Mutations in a minibinder against the transcriptional regulator MntR

The starting design is a 79-residue minibinder that lays two helices and its C-terminal tail against MntR from Gemmatimonadota. All structures and binding outcomes here are computed predictions, not laboratory measurements.

Target sequence: MRSPQPPPSLTRSVEDYLKSVFHLTSQGGFATTSDIAEMLDVAPPSVSGMMKRLSETGLIEHVPYRGVQLTPQGRRAALQMIRRHRILESYLTSKLGYDWGDVHVEAERLEHAVSEKLIERMADALGEPRYDPHGAPIPTAAGEIEEAELVPLAESEVGSSLVLQEVGDEHPARLHYLAEQGLTPGVRLTVIDRQPFNGPTIVRLGDGTTRVVGQELALLLFCRSSDGE

Starting design: GDEEVDRFLENIDFKNVTEAQFYRLLRIYFRYKRRYKKLRREGLGESPAFERAYRRAKRAMIILMYYERHHGGFRLRRQ

The binder's second helix rests Phe22, Tyr23, Leu26 and Phe30 on a largely nonpolar target patch that includes Pro152, Leu219, Leu220 and Phe222. Its third helix sets Met61, Ile62 and Met65 against target His23, Leu24 and Met39, while binder Lys58, Arg59 and Arg69 form salt bridges with target Asp35, Glu38 and Asp16, respectively. The tail makes backbone hydrogen bonds with target Gly168 and Glu170.

Every mutation is in the binder. Each trial is made from, and compared with, the template, meaning the best design so far.

Trial 1. Q: How does asparagine in place of Tyr66 affect predicted affinity for the target?
A: Predicted affinity decreases. Tyr66, on the third helix, lies against target Asp41, and the shorter asparagine may cover that spot less well. The variant cannot be placed reliably on the target, so its contacts are unknown.

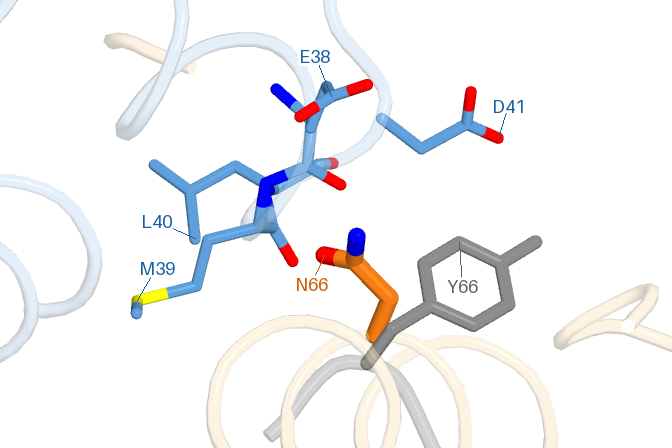
Asparagine (new, orange) in place of Tyr66 (old, gray) is overlaid on the template's pose beside target Glu38, Met39, Leu40 and Asp41 (blue). These views use one predicted model apiece and draw its polar contacts as dashes; some don't hold up in repeat predictions, and the text doesn't count them.

Trial 2. Q: Is the variant with glutamate in place of Arg34 and leucine in place of Arg59 predicted to bind more strongly?
A: No, it is predicted to bind far more weakly. Arg34, on the second helix, pairs with target Glu155, and Arg59, on the third, with target Glu38. No dependable pose emerges. Removing positive charges that face acidic residues is a plausible cause, though the two mutations cannot be judged separately.

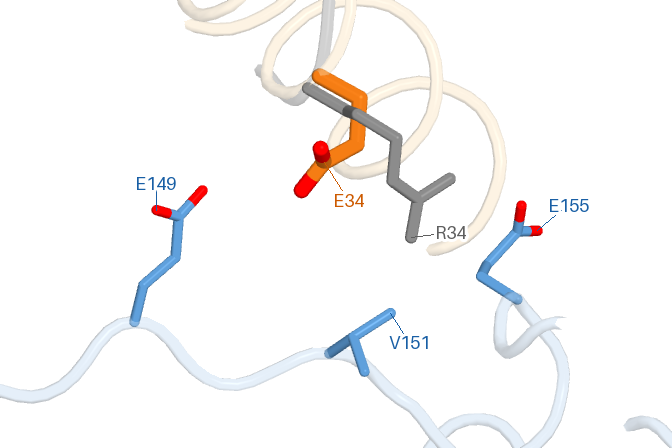
Glutamate in place of Arg34 is overlaid on the template's pose near target Glu149, Val151 and Glu155.

Trial 3. Q: What's the verdict on asparagine in place of Arg59 and isoleucine in place of Tyr66?
A: Unfavourable, with weaker predicted binding. Asparagine cannot keep the salt bridge to target Glu38, and isoleucine changes the shape presented to target Asp41. Either could matter, but the variant's position is too uncertain to tell.

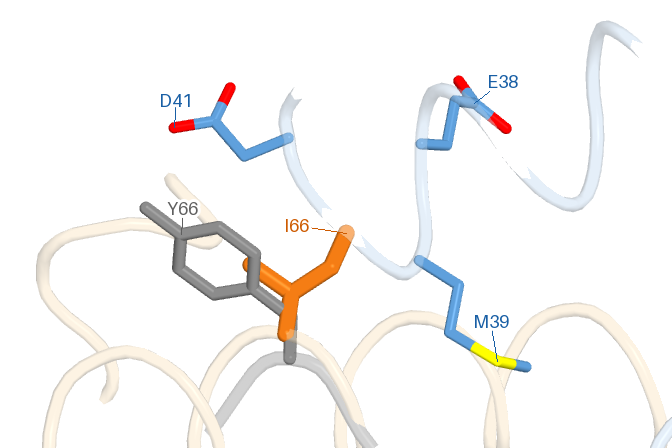
Isoleucine in place of Tyr66 is overlaid on the template's pose near target Glu38, Met39 and Asp41.

Trial 4. Q: How do glutamate in place of Arg77 and tyrosine in place of Arg78 affect predicted affinity?
A: Computed affinity falls. In the template's tail, Arg77 touches target Glu166, while Arg78 touches target Glu147 and hydrogen-bonds to the backbone of target Ala148. The new contacts are unresolved, though a glutamate facing target Glu166 could be repelled.

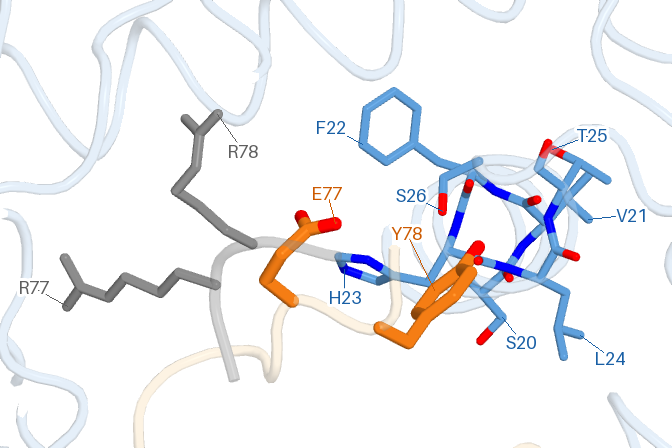
Glutamate in place of Arg77 and tyrosine in place of Arg78 are overlaid on the template's pose beside target Ser20 through Ser26.

Trial 5. Q: Is the variant with arginine in place of Tyr66 and threonine in place of Arg78 predicted to bind more strongly?
A: Yes, it is predicted to bind far more strongly, and it becomes the template. Arg66 forms a salt bridge with target Asp41, where tyrosine only rested. Thr78 exchanges the old tail contacts for hydrogen bonds to target His23 and, through its backbone, target Ser26. Binder Gly73 gains a hydrogen bond to target His171, while binder Lys15 and Arg77 lose contacts with target Asp41 and Glu166. Better charge matching and a reseated tail may both contribute.

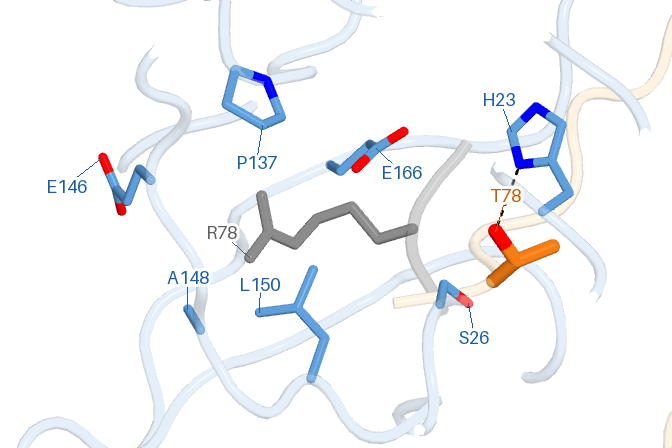
Threonine in place of Arg78 appears with target His23, Ser26 and Ala148.

Trial 6. Q: What's the verdict on tyrosine in place of Arg27?
A: Unfavourable: modelled binding weakens. Arg27, on the second helix, lies along target Asn198 and Leu219 and hydrogen-bonds to target Gln215. Tyrosine touches target Glu155 instead, suggesting that the original site suits a long, flexible side chain with a polar tip.

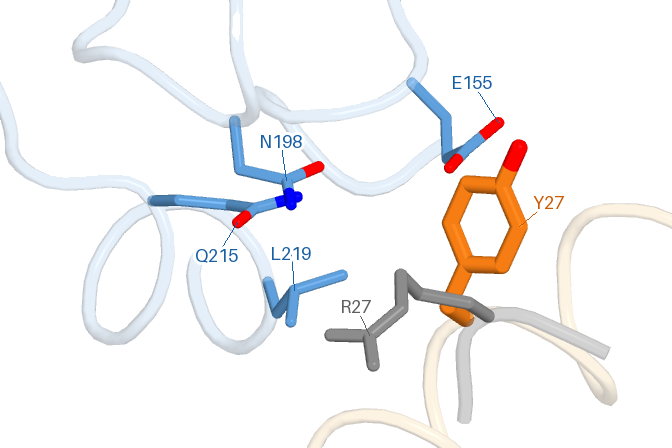
Tyrosine in place of Arg27 appears with target Glu155, Asn198, Gln215 and Leu219.

Trial 7. Q: What do valine in place of Met65 and glutamate in place of Gln79 do to predicted affinity?
A: Predicted affinity decreases. On the third helix, Met65 spans target His23 and Met39, whereas valine reaches only the latter. At the tail's tip, Glu79 turns glancing contacts into a salt bridge with target Arg86 and a backbone hydrogen bond to target Gln27. Valine's shorter reach and poorer fit in helices may outweigh those gains, but neither mutation is tested alone.

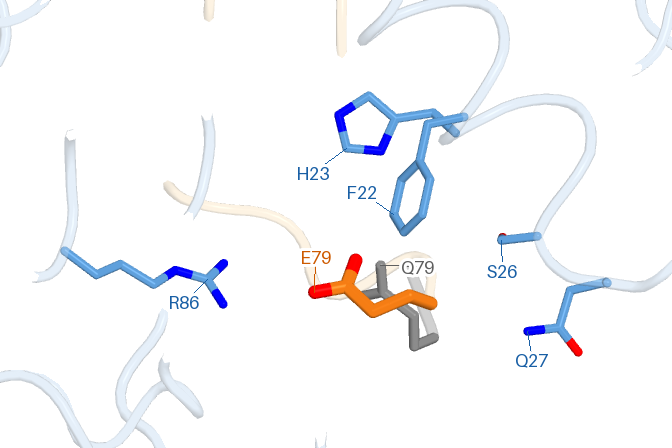
Glutamate in place of Gln79 appears with target Ser26, Gln27 and Arg86.

Trial 8. Q: Is the variant with aspartate in place of Arg69 predicted to bind more strongly?
A: No, it is expected to bind far more weakly, and it has no reliable pose. Arg69, late in the third helix, pairs with target Asp16. Reversing the charge probably turns attraction into repulsion.

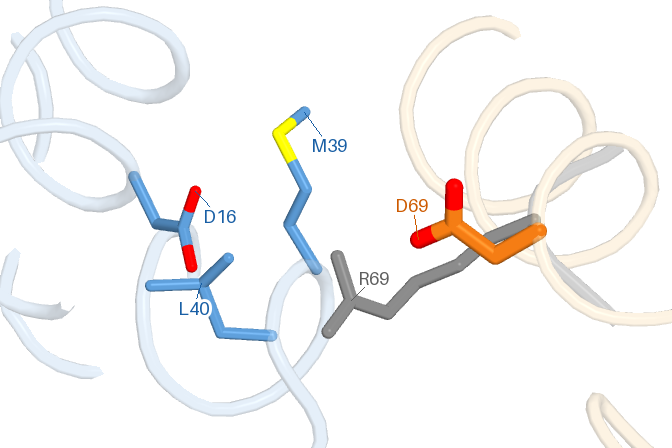
Aspartate in place of Arg69 appears with target Asp16, Met39 and Leu40.

Trial 9. Q: What's the verdict on tryptophan in place of Met61?
A: Very unfavourable, with far weaker predicted binding. Met61, on the third helix, fits against target Leu24, while tryptophan only grazes target His23 and Met39. Despite some new contacts elsewhere, binder Arg69 loses its salt bridge to target Asp16, and binder Thr78 its hydrogen bond to target His23. The rigid double ring seems too bulky here.

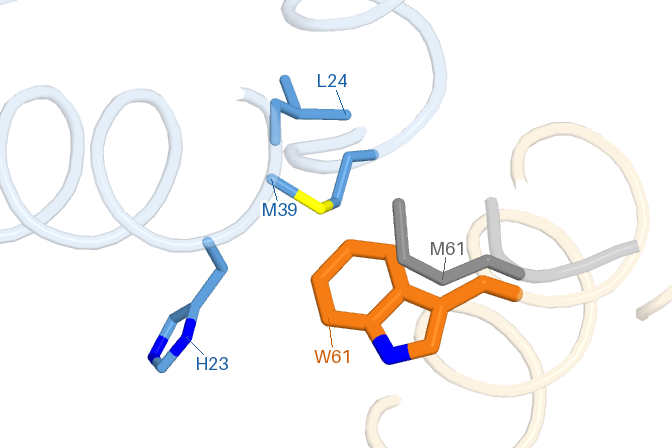
Tryptophan in place of Met61 appears with target His23, Leu24 and Met39.

Trial 10. Q: How do glutamate in place of Lys58 and tyrosine in place of Arg66 affect predicted affinity?
A: Computed affinity drops sharply. Lys58 pairs with target Asp35 and hydrogen-bonds to the backbone of target Phe30, while Arg66 pairs with target Asp41. The variant's placement is uncertain, but its third helix probably matches this acidic surface much less well.

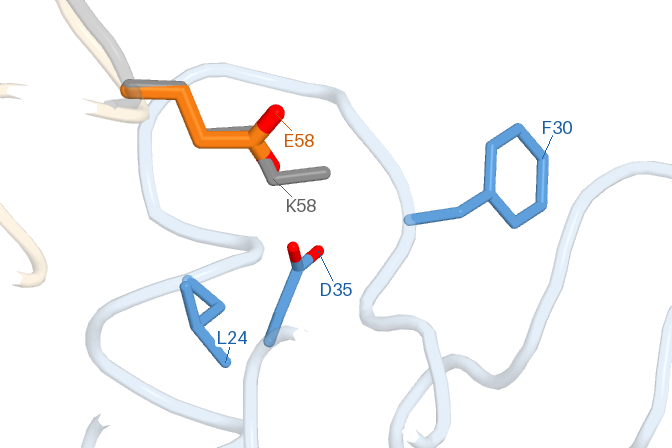
Glutamate in place of Lys58 is overlaid on the template's pose near target Leu24, Phe30 and Asp35.

Trial 11. Q: Is the variant with tyrosine in place of Ile62 and glycine in place of Arg66 predicted to bind more strongly?
A: No, predicted binding is far weaker. Ile62 nestles among target Leu24, Asp35, Glu38 and Met39, where tyrosine may be too large. Glycine cannot pair with target Asp41 and may loosen the third helix. Without a trustworthy pose, both explanations remain open.

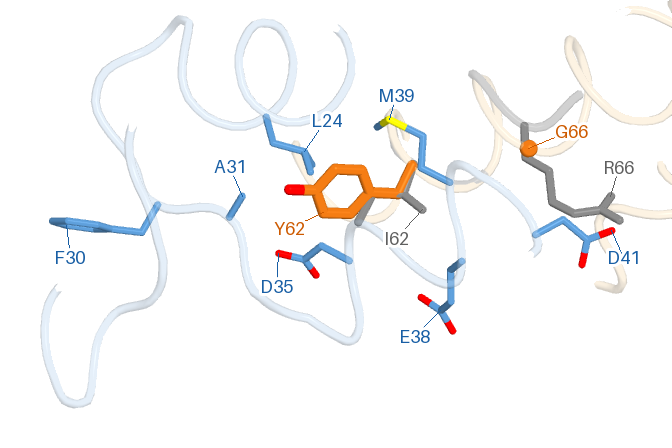
Tyrosine in place of Ile62 and glycine in place of Arg66 are overlaid on the template's pose near target Leu24, Asp35, Met39 and Asp41.

Trial 12. Q: What's the verdict on proline in place of Phe14?
A: Favourable: predicted binding improves, and Pro14 joins the template. Either residue in this loop only brushes target Glu38, so direct contact does not explain the gain. Elsewhere, binder Arg66 and Arg69 gain hydrogen bonds to the backbones of target Glu38 and Leu40, and binder His70 gains one to target Asp41. A stiffer loop may help the third helix settle.

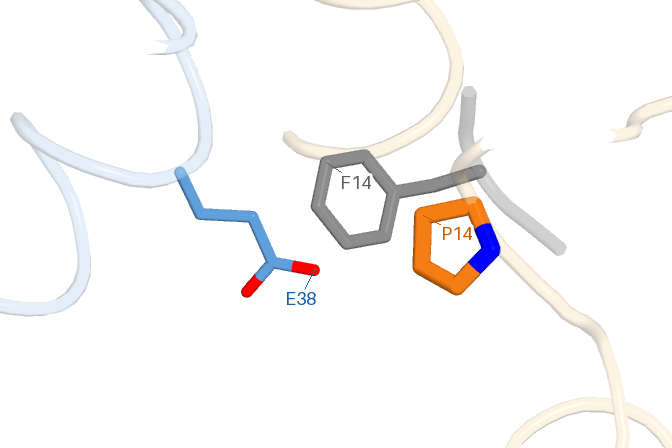
Proline in place of Phe14 appears with target Glu38.

Trial 13. Q: What does glutamate in place of Phe74 do to predicted affinity?
A: Modelled affinity decreases. Phe74, in the tail, rests on target Leu220. Glutamate instead touches target His104 and sits near the like charge of target Glu89, and binder Gly73 loses its hydrogen bonds to target Glu170 and His171. The nonpolar ring probably helps anchor the tail.

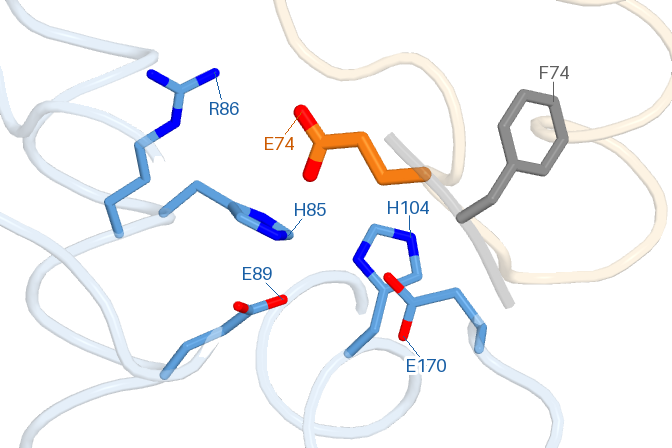
Glutamate in place of Phe74 appears with target Glu89, His104 and Glu170, with the old binder overlaid on the new pose.

Trial 14. Q: Is the variant with phenylalanine in place of Tyr54 predicted to bind more strongly?
A: Yes, predicted binding is stronger, and Phe54 is carried forward. Tyr54, on the third helix, hydrogen-bonds to the backbone of target Gly28. Without the hydroxyl, the ring lies against target Gln27, an arrangement that may suit this loop better.

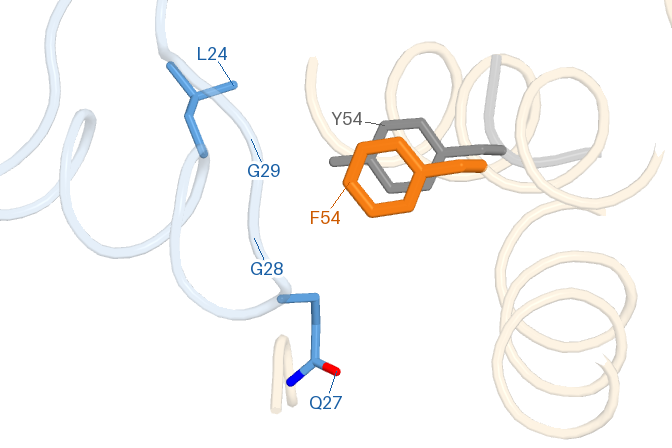
Phenylalanine in place of Tyr54 appears with target Leu24, Gln27, Gly28 and Gly29.

Trial 15. Q: What's the verdict on valine in place of Phe22 and tyrosine in place of Arg34?
A: Favourable: computed binding improves, and both second-helix mutations enter the template. Binder position 22 has no lasting target contact before or after. Tyr34 gives up the salt bridge to target Glu155 without finding a regular partner, and binder Leu26 loses touch with target Leu219. The contacts do not explain this gain.

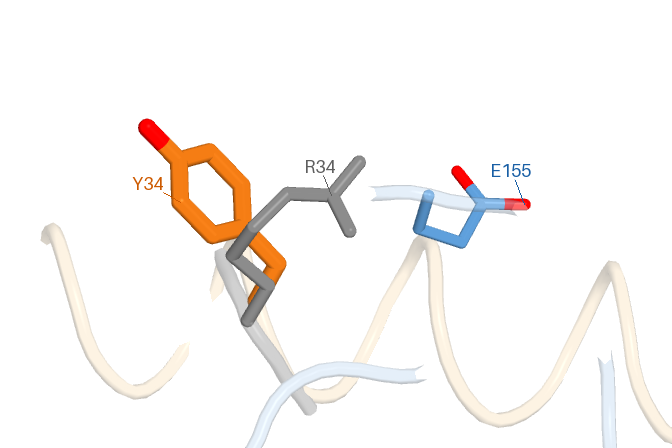
Tyrosine in place of Arg34 appears with target Glu155.

Trial 16. Q: How does arginine in place of Tyr23 affect predicted affinity?
A: Predicted affinity falls. Tyr23, on the second helix, lies against target Glu216 and Leu219 and hydrogen-bonds to target Arg174. Arginine forms a salt bridge with that glutamate but brings positive charge close to target Arg174. The binder shifts, and its Arg27 loses contacts with target Asn198 and Gln215. Repulsion and lost packing probably outweigh the new pairing.

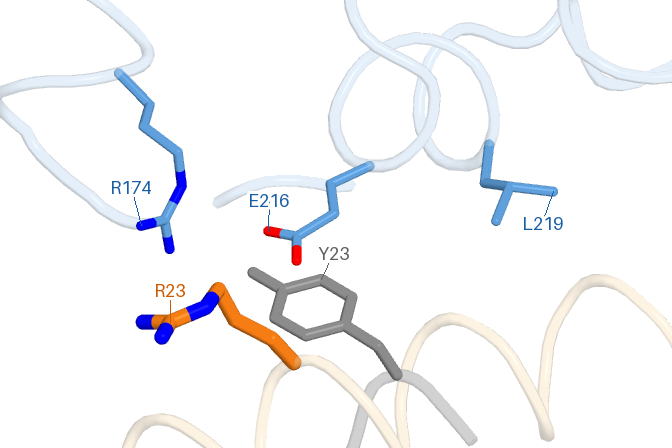
Arginine in place of Tyr23 appears with target Arg174, Glu216 and Leu219.

Trial 17. Q: Is the variant with tyrosine in place of Phe54 and threonine in place of Arg69 predicted to bind more strongly?
A: No, it is predicted to bind more weakly. Position 54 still touches target Gln27, but Thr69 trades the salt bridge with target Asp16 and contact with target Leu40 for a hydrogen bond to the backbone of target Met39. The binder also moves. The lost charge may matter, though either mutation could be responsible.

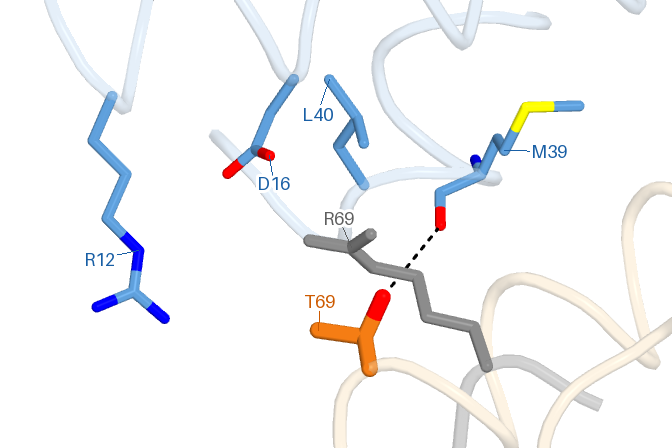
Threonine in place of Arg69 appears with target Arg12, Asp16, Met39 and Leu40.

Trial 18. Q: What's the verdict on tyrosine in place of Phe54 by itself?
A: Unfavourable, with weaker modelled binding. Tyrosine exchanges packing against target Gln27 for a hydrogen bond to the backbone of target Leu24. The binder shifts, gaining some contacts but losing those from its Arg27, Phe30 and Lys37 to target Gln215, Pro152 and Glu149. As in trial 14, the ring fares better without the hydroxyl, so the loss in trial 17 cannot be assigned to threonine alone.

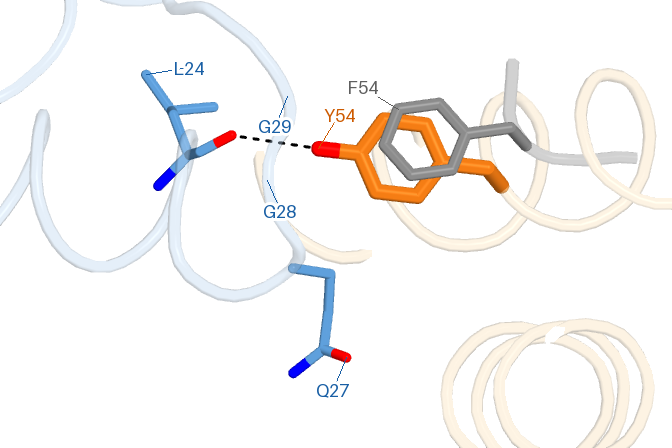
Tyrosine in place of Phe54 appears with target Leu24, Gln27, Gly28 and Gly29.

The best design overall is the template from trial 15, which carries Pro14, Val22, Tyr34, Phe54, Arg66 and Thr78. It is predicted to bind far more strongly than the starting design, with a confidently modelled interface.

Final design: GDEEVDRFLENIDPKNVTEAQVYRLLRIYFRYKYRYKKLRREGLGESPAFERAFRRAKRAMIILMRYERHHGGFRLRTQ

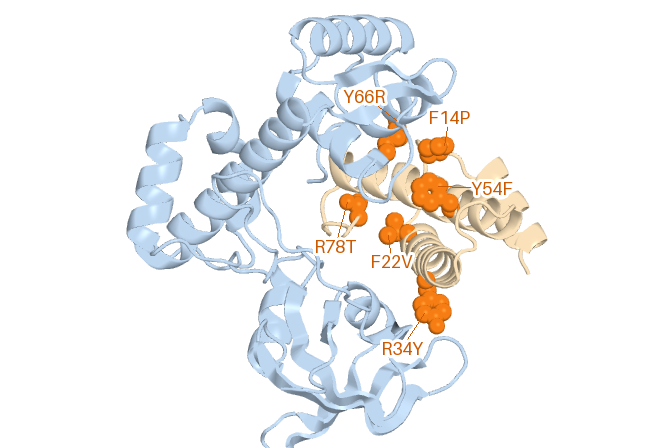
The final complex shows the target in pale blue and the binder in pale orange, with side chains that differ from the start as orange spheres.

On the binder's third helix, the predictions favour positive side chains at 58, 59, 66 and 69, facing target Asp35, Glu38, Asp41 and Asp16. Of these, only 66 and 69 are varied alone. Between them, moderately sized nonpolar residues at 61, 62 and 65 suit the patch around target Leu24 and Met39, and phenylalanine is preferred to tyrosine at 54.

On the second helix, the predictions favour Tyr23 and Arg27, which combine packing against target Leu219 with hydrogen bonds nearby. In the tail they favour a nonpolar ring at 74, with backbone hydrogen bonds on either side of it. Thr78 is supported only together with Arg66, and Val22 and Tyr34 only as a pair, while Pro14 seems to help indirectly.

The changes to avoid, by these predictions, are acidic side chains facing the target's acidic residues, a positive charge beside target Arg174, and bulky rings at binder position 61 and possibly 62. An added salt bridge or hydrogen bond is not expected to help if it unseats the contacts that already hold the helices and tail in place.